User: A tryptophan on a strand of my target lies beside a helical surface, and together they form the site for a 90-residue minibinder. The target is a DUF2288 domain-containing protein from Pseudomonadota.

Target sequence: MTTPSDILRAKLNLETAQLPWPELERHFARGNVIKVAVGVDLIDAALHIAENDAATVEAWLADGRIARAELADAEDWHARQPMFWAVVVAPWVLVQEVLKQLDS

Starting binder: SAEELLRRILESPEVRRAFAEYARAQVEAYEAGDPNPRRSSPYQVPLKEFHEAALEELGASEEEVLMVLALSYGSGREYEFAKRFLEENR

Here is the predicted structure of the unmutated complex.
Amino acid sequence: MTTPSDILRAKLNLETAQLPWPELERHFARGNVIKVAVGVDLIDAALHIAENDAATVEAWLADGRIARAELADAEDWHARQPMFWAVVVAPWVLVQEVLKQLDS
Amino acid sequence: SAEELLRRILESPEVRRAFAEYARAQVEAYEAGDPNPRRSSPYQVPLKEFHEAALEELGASEEEVLMVLALSYGSGREYEFAKRFLEENR
């Protein structure tokens, strides 16, 4: 059966957009950027934050599945100019670098 | 309900086509071994087109469209849902 969480996942997924580093930079300057590790579903992270699942958010911060973006990240991103998948869970902007499509 | 809205969507060729492209992109990404199939343009473009078509062609509300999209999340088996839809709605 469809649950409120399933509906929220769909909403967050629909609201995901690509943005370049210069657009993300202003959110970083405010301290509002959360990076989501490779292999972690961006929308799962957004959902736990949006639902105030403090236990999961704290655990994921502790094990590095999510992290506040730091100056070193901004310096790396400035140098490389990646694109990001981004979704807003106010006041946070959660991001994951756009990876090249896998070639076989 | 989500099932009733899906049935309405299947009656509109334009909206059904957009939803089918969304489902096709999902199946193709999973079968190609994409580590994040929901984070690609082949998936995101048809998802947004379905959303627009449902609102414009059927007059669906945002909430109704989200309920239909949630069917794929609610199963926990997104790939199997998309495959079944494509087979049943050629």
């Amino acid at each position: 059966m469809t649950t409120p969480s399933d509906i929220l996942r769909a909403k967050l997924n629909l609201e995901t957009a690509q943005l370049p580093w210069p657009e993300l930079e202003r959110h970083f300057a405010r301290g509002n950027v959360i990076k989501v590790a490779v292999g972690v579903d961006l929308i799962d992270a957004a959902l736990h934050i949006a639902e105030n699942d403090a236990a999961t958010v704290e655990a994921w911060l502790a094990d590095g599945r999510i992290a506040r973006a730091e100056l070193a990240d901004a310096e790396d991103w400035h140098a490389r100019q990646p694109m990001f998948w981004a979704v807003v869970v106010a006041p946070w902007v959660l991001v994951q670098e756009v990876l090249k499509q896998l070639d076989s | 309900s989500a099932e009733e809205l899906l049935r309405r969507i299947l009656e509109s060729p334009e909206v059904r086509r957009a939803f089918a492209e969304y489902a096709r992109a999902q199946v193709e990404a999973y079968e190609a071994g994409d580590p994040n199939p929901r984070r690609s343009s082949p998936y995101q473009v048809p998802l947004k087109e379905f959303h627009e078509a449902a609102l414009e062609e059927l007059g669906a509300s945002e909430e109704e469209v989200l309920m239909v999209l949630a069917l794929s999340y609610g199963s926990g088996r997104e790939y199997e849902f998309a495959k079944r839809f494509l087979e049943e709605n050629r």

How do they meet?

Model: Every structure and outcome here is computed, and none comes from measurement. That tryptophan, target Trp85, touches binder Arg39 in a loop and Gln44 in helix 3. Further along that helix, Leu47 and His51 cover target Leu14, while Lys48 reaches the target backbone. From binder helix 4, Leu66, Ala70 and Tyr73 lie along the target helix between Asp6 and Asn13.

User: What comes of changing binder Asp34 to Asn, Pro42 to Ala and Ala60 to Leu?

Model: This mutant is predicted to bind better and becomes the baseline. Loop residue 34 grazes target Leu102 before and after, while positions 42 and 60 make no lasting contact. Elsewhere, binder Arg38 gains a salt bridge to target Asp41, and binder Ser41 a backbone hydrogen bond to target Asp103. No single substitution can take the credit.

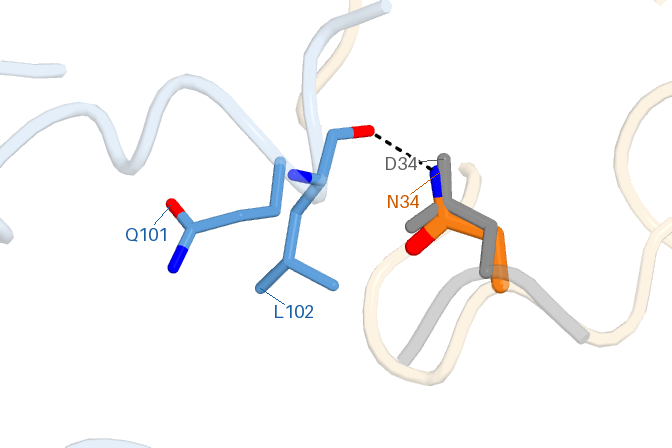
Asp34 to Asn near target Gln101 and Leu102, with the old side chain gray, the new one orange and target residues blue. These views use one predicted model apiece and draw its polar contacts as dashes; a bond that most other predictions lack is treated as absent in the text.

User: What about Lys48 to Tyr, Leu66 to Lys and Leu71 to Met?

Model: The calculation strongly disfavors them, and the baseline stays. Lys48 hydrogen-bonds to the backbone of target Thr16, Leu66 rests against target Ile7, Ala10 and Lys11, and Leu71 skims target Thr2. The mutant has no reliable placement. Losing that bond or putting a charge on a largely nonpolar patch could be responsible, but the effects cannot be separated.

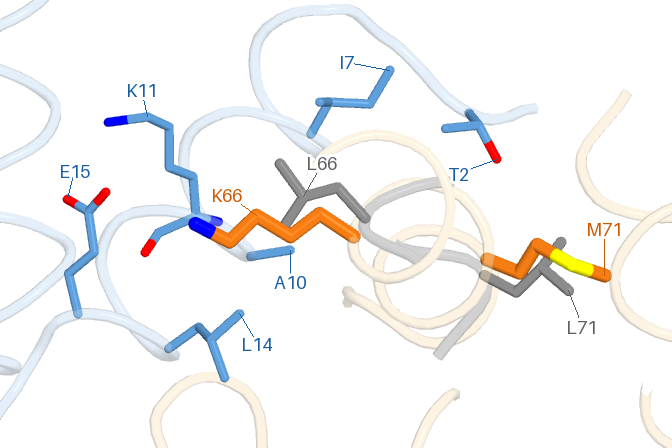
Leu66 to Lys and Leu71 to Met, overlaid on the baseline pose, with target Thr2, Ile7, Ala10 and Lys11.

User: And Leu47 to Val?

Model: It is predicted to diminish binding and is dropped. Both side chains touch target Leu14, and binder Tyr73 even gains a hydrogen bond to target Asn13. Valine is shorter and branches next to the backbone, so it may fit the surface or helix 3 less well.

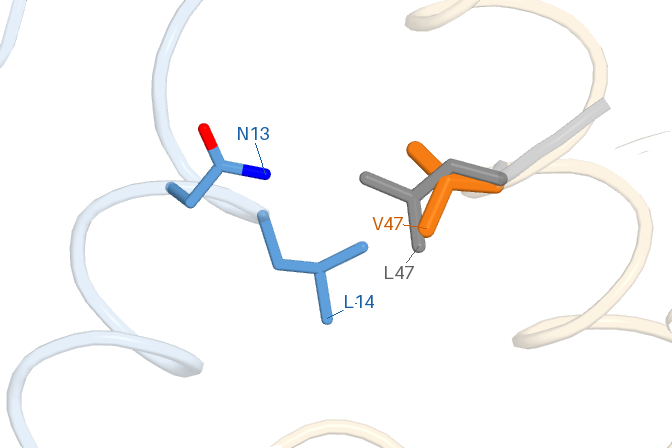
Leu47 to Val beside target Asn13 and Leu14.

User: How does Arg39 to Leu fare?

Model: Predicted binding is about the same, so the baseline keeps arginine. Leucine gives up the hydrogen bond to target Asn13, retains the packing and backbone bond with Trp85, and adds contact with target Leu42. Nonpolar packing plausibly offsets the lost polar contact.

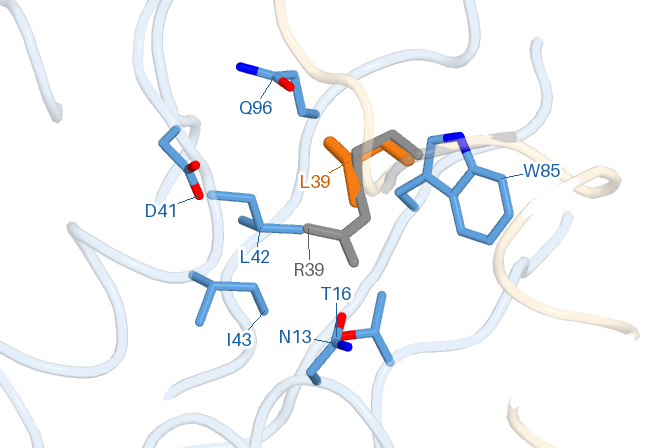
Arg39 to Leu among target Asn13, Leu42 and Trp85.

User: What does Gln26 to Glu do?

Model: The calculation is indifferent, and the substitution is left out. Neither residue at this helix 2 position holds a contact with the target. Contacts with target Asp41, Leu102 and Asp103 disappear elsewhere, without evident cost.

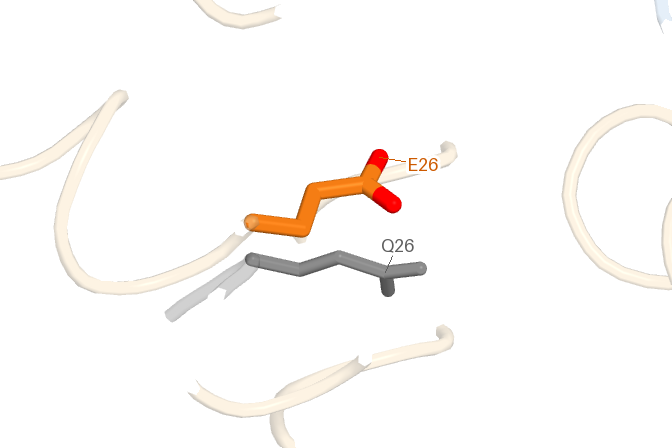
Gln26 to Glu, with no target residue near enough to draw.

User: Suppose the substitution is Leu47 to Ile?

Model: That mutant is predicted to bind worse, so leucine stays. Leucine lies against target Leu14, whereas the isoleucine mutant cannot be placed with confidence. Isoleucine matches leucine in size but branches like valine, which suggests that shape matters here.

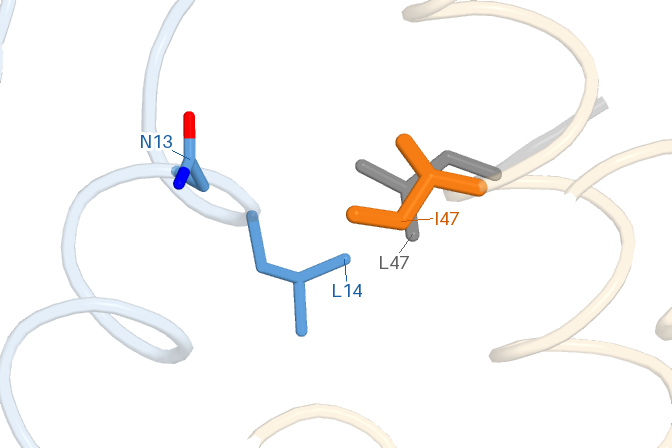
Leu47 to Ile beside target Asn13 and Leu14.

User: And Lys48 to Glu?

Model: It is predicted to diminish binding sharply and is discarded. Lysine donates a hydrogen bond to the backbone of target Thr16; with glutamate, no dependable complex emerges. A carboxylate cannot donate that bond and may be repelled by backbone carbonyl oxygens.

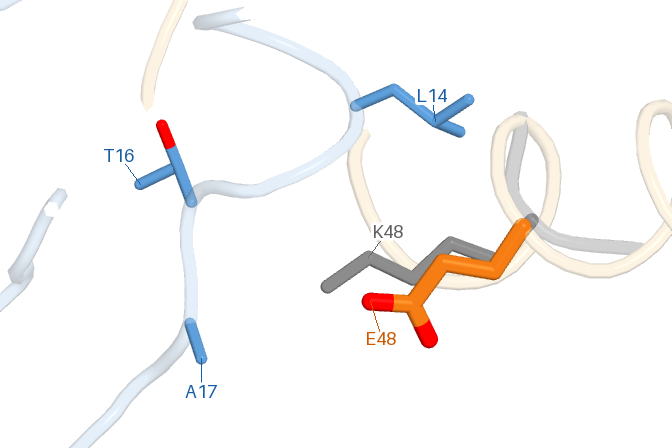
Lys48 to Glu with target Leu14, Thr16 and Ala17.

User: What happens with Leu66 to Trp?

Model: Predicted binding hardly moves, and leucine remains. Tryptophan keeps contact with target Ile7 and Lys11 but loses Ala10, while binder Met67 picks up Ile7. This patch seems to accept a larger hydrophobic group without rewarding it.

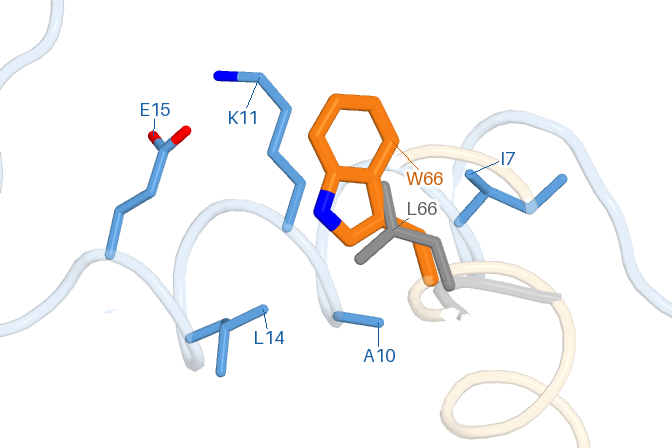
Leu66 to Trp against target Ile7, Ala10 and Lys11.

User: How about Tyr22 to Met together with Arg39 to Leu?

Model: The pair is favored by the calculation and becomes the baseline. Leu39 again trades the bond to target Asn13 for packing against Leu42, alongside Trp85. Binder Asn36 gains a hydrogen bond to target Gln96, and binder Arg38 leaves target Asp41 for Asn13. Since Leu39 alone is neutral, Met22 appears to matter, at least in this combination. Position 22, in helix 2, has no stable target contact either way, so its influence is presumably indirect.

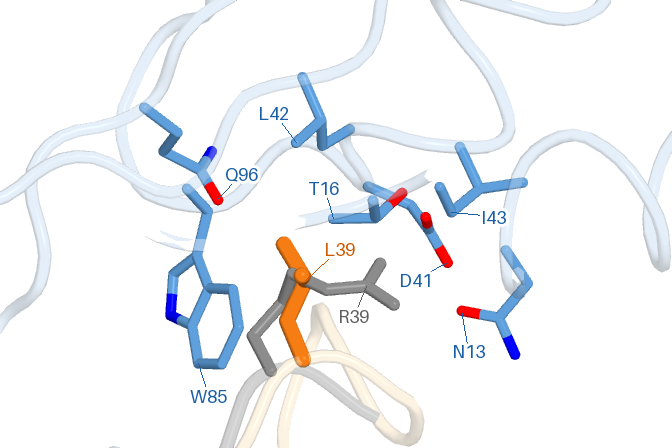
Arg39 to Leu with target Asn13, Leu42, Trp85 and Gln96.

User: What of Leu39 to Tyr with Arg77 to Ser?

Model: They leave predicted binding roughly level, and neither is kept. Tyr39 retains target Leu42 and Trp85 and adds hydrogen bonds to target Asp41 and the Ile43 backbone. Loop residue 77 loses a faint touch on target Met1. The Arg38 salt bridge returns but the Asn36 bond goes, so gains and losses may cancel.

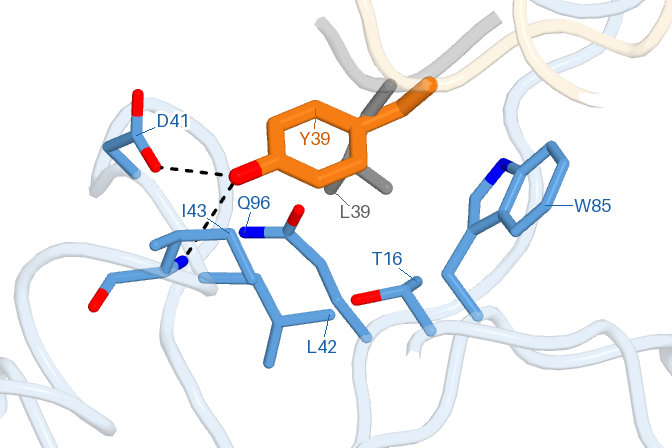
Leu39 to Tyr among target Asp41, Leu42, Ile43 and Trp85.

User: And Leu39 to Val?

Model: It is neither favored nor disfavored by the calculation, so Leu39 stays. Valine still meets target Leu42 and Trp85 and also touches Ile43. This loop position appears tolerant of different shapes.

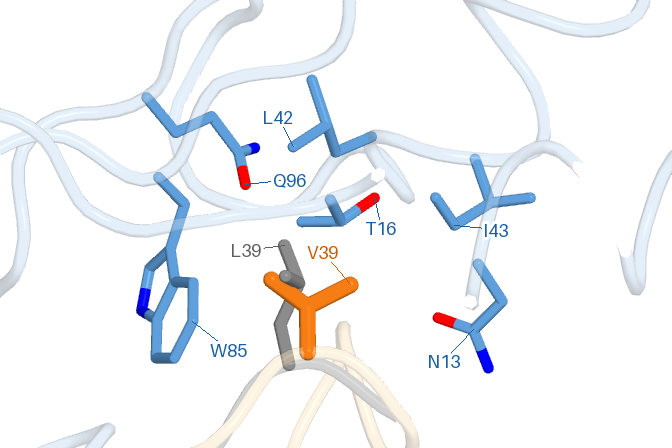
Leu39 to Val near target Leu42, Ile43 and Trp85.

User: What does Ala42 to Pro give?

Model: It is predicted to boost binding and is carried forward, restoring the starting residue. Alanine has no persistent contact, while proline brushes target Asp103 and Ser104, and binder Asn34 settles against target Leu102. Proline may also steady the beginning of helix 3, where its ring is easily accommodated.

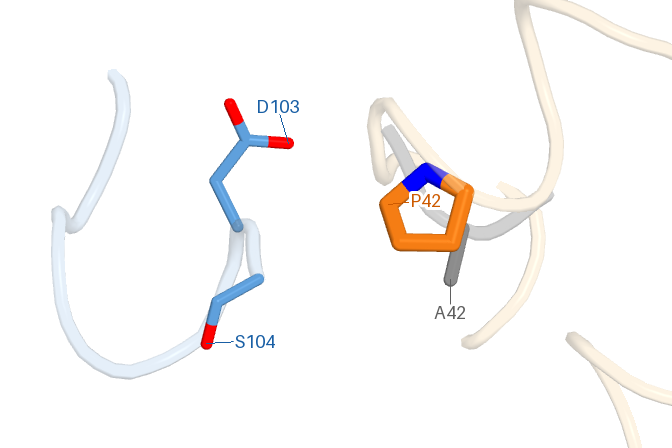
Ala42 to Pro beside target Asp103 and Ser104.

User: How do Asn34 to Arg and Ser41 to Pro compare with that baseline?

Model: The mutant is predicted to bind worse and is set aside. Arg34 loses the contact with target Leu102. Ser41 hydrogen-bonds to target Asp103 through both backbone and side chain, whereas proline, which has no donor, just leans on Trp85. Binder Gln44 also loses its bond to the target Asn13 backbone. Either substitution could carry the cost.

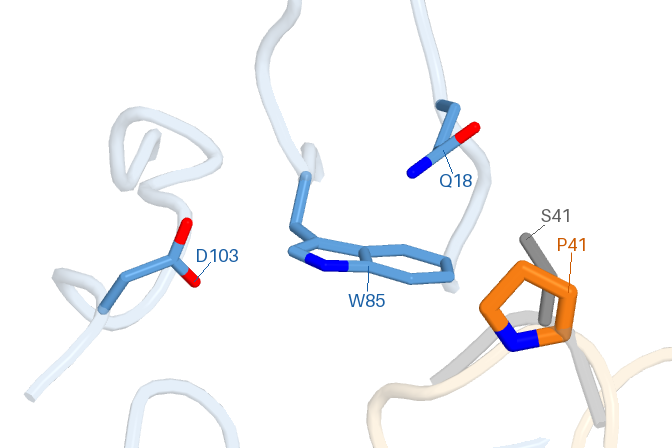
Ser41 to Pro with target Gln18, Trp85 and Asp103.

User: What about Gln26 to Glu on the present baseline?

Model: Here it is favored by the calculation and joins the baseline. Position 26 still makes no lasting contact, though binder Gln44 gains a hydrogen bond to target Asn13. The contacts do not show how the two are linked, but a substitution that is neutral in one background can evidently count in another.

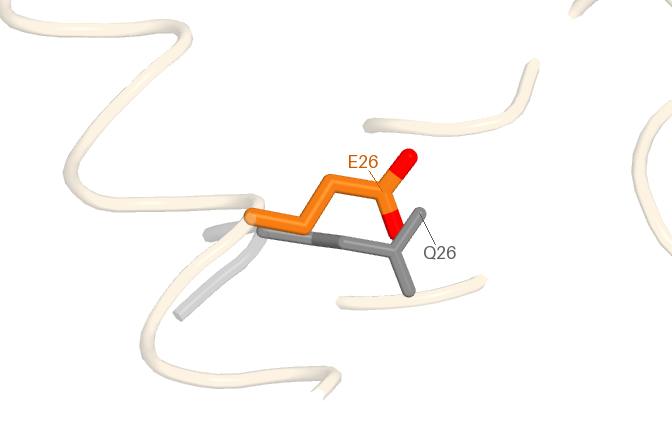
Gln26 to Glu, with no target residue within drawing range.

User: And His51 to Ile?

Model: This mutant is predicted to bind far worse, so histidine is retained. Its ring rests on target Leu14, and the isoleucine mutant finds no trustworthy arrangement. A flat ring may cover that leucine in a way a branched aliphatic chain cannot.

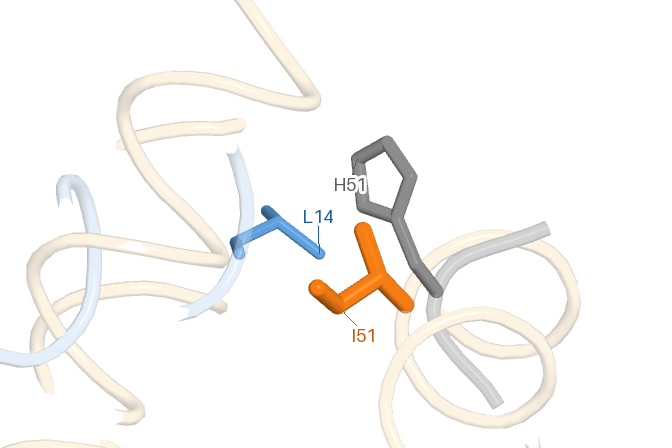
His51 to Ile, overlaid on the baseline pose, with target Leu14.

User: What follows from Gln44 to Thr?

Model: The substitution is predicted to diminish binding and is not adopted. Glutamine hydrogen-bonds to both the backbone and side chain of target Asn13 while touching Trp85. Threonine keeps only the Trp85 contact, probably because it is too short to span the two.

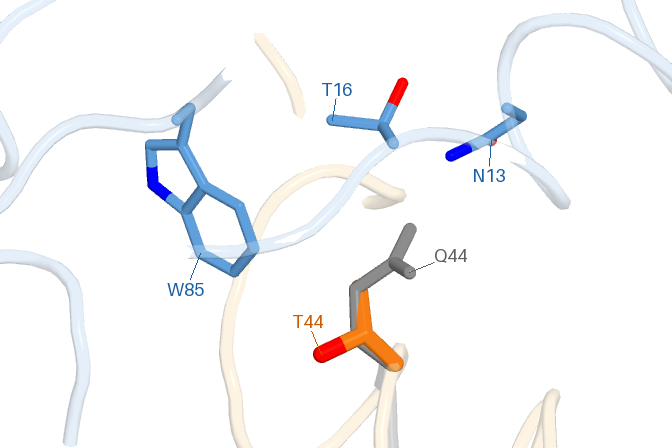
Gln44 to Thr with target Asn13, Thr16 and Trp85.

User: How does Asn34 to Gly do?

Model: It is disfavored by the calculation, and Asn34 stays. Only a marginal contact with target Leu102 is lost, which explains little. Glycine may make the loop too flexible.

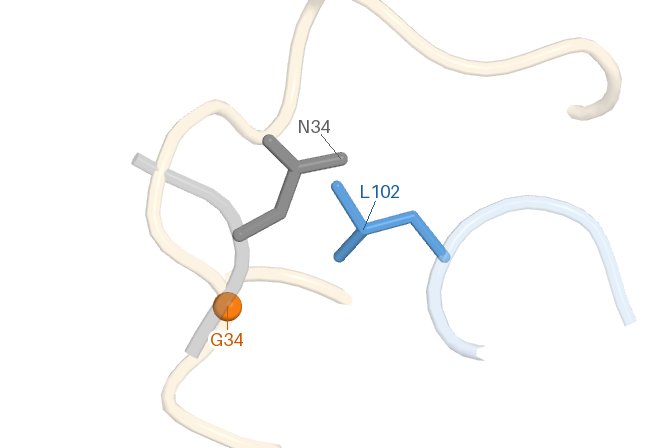
Asn34 to Gly near target Leu102.

User: And Leu47 to Tyr with Tyr73 to Lys?

Model: Together they are predicted to diminish binding greatly, and the baseline stands. Tyr47 keeps contact with target Asn13 and Leu14 and adds a bond to the Ala10 backbone. Tyr73 lies across target Asp6, Arg9 and Ala10, but lysine scarcely reaches Asp6. Binder Gln44 and Lys48 also lose bonds to the target backbone. Lost ring packing, crowding at position 47, or both could be responsible.

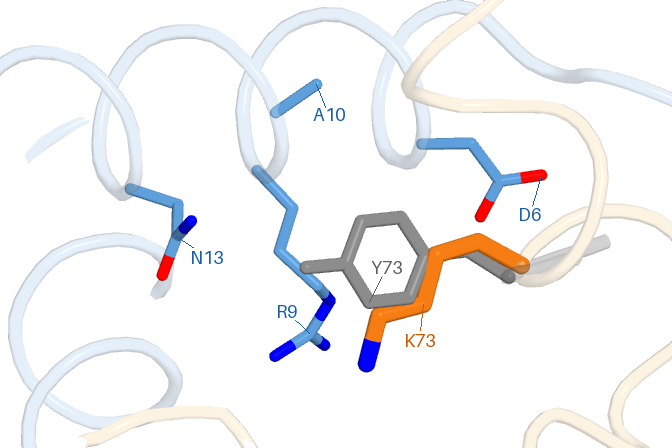
Tyr73 to Lys with target Asp6, Arg9, Ala10 and Asn13.

User: Which design is best overall?

Model: The calculation favors this sequence: SAEELLRRILESPEVRRAFAEMARAEVEAYEAGNPNPRLSSPYQVPLKEFHEAALEELGLSEEEVLMVLALSYGSGREYEFAKRFLEENR

It carries Tyr22 to Met, Gln26 to Glu, Asp34 to Asn, Arg39 to Leu and Ala60 to Leu. It is predicted to bind far better than the start, with a confidently modelled interface.

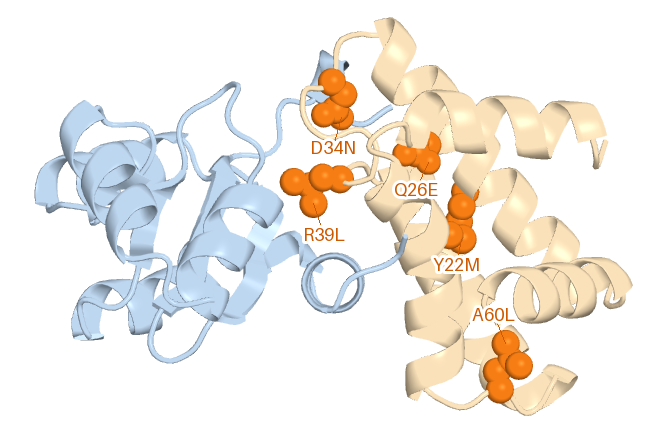
The whole final complex, target pale blue and binder pale orange, with side chains that differ from the start as orange spheres.

User: What does this target want from a binder?

Model: The predictions favor close packing around target Leu14, flanked by hydrogen bonds. In binder helix 3, that means leucine at 47, the histidine ring at 51, a long amide at 44 to reach target Asn13, and lysine at 48 to donate to the backbone of target Leu14 and Thr16. At the start of that helix, they favor Ser41 bonding to target Asp103, followed by Pro42.

In helix 4, leucine or tryptophan at 66 suits the patch around target Ile7, and Tyr73 seems worth keeping, though it is never changed alone. Binder position 39, facing target Leu42 and Trp85, accepts varied side chains. Met22 and Glu26 appear to help from outside the interface, depending on the background.

The predictions argue against valine or isoleucine at 47, isoleucine at 51, threonine at 44, an acid at 48 and glycine at 34. Lysine at 66 or 73 and proline at 41 are also suspect, although that evidence comes only from combined substitutions.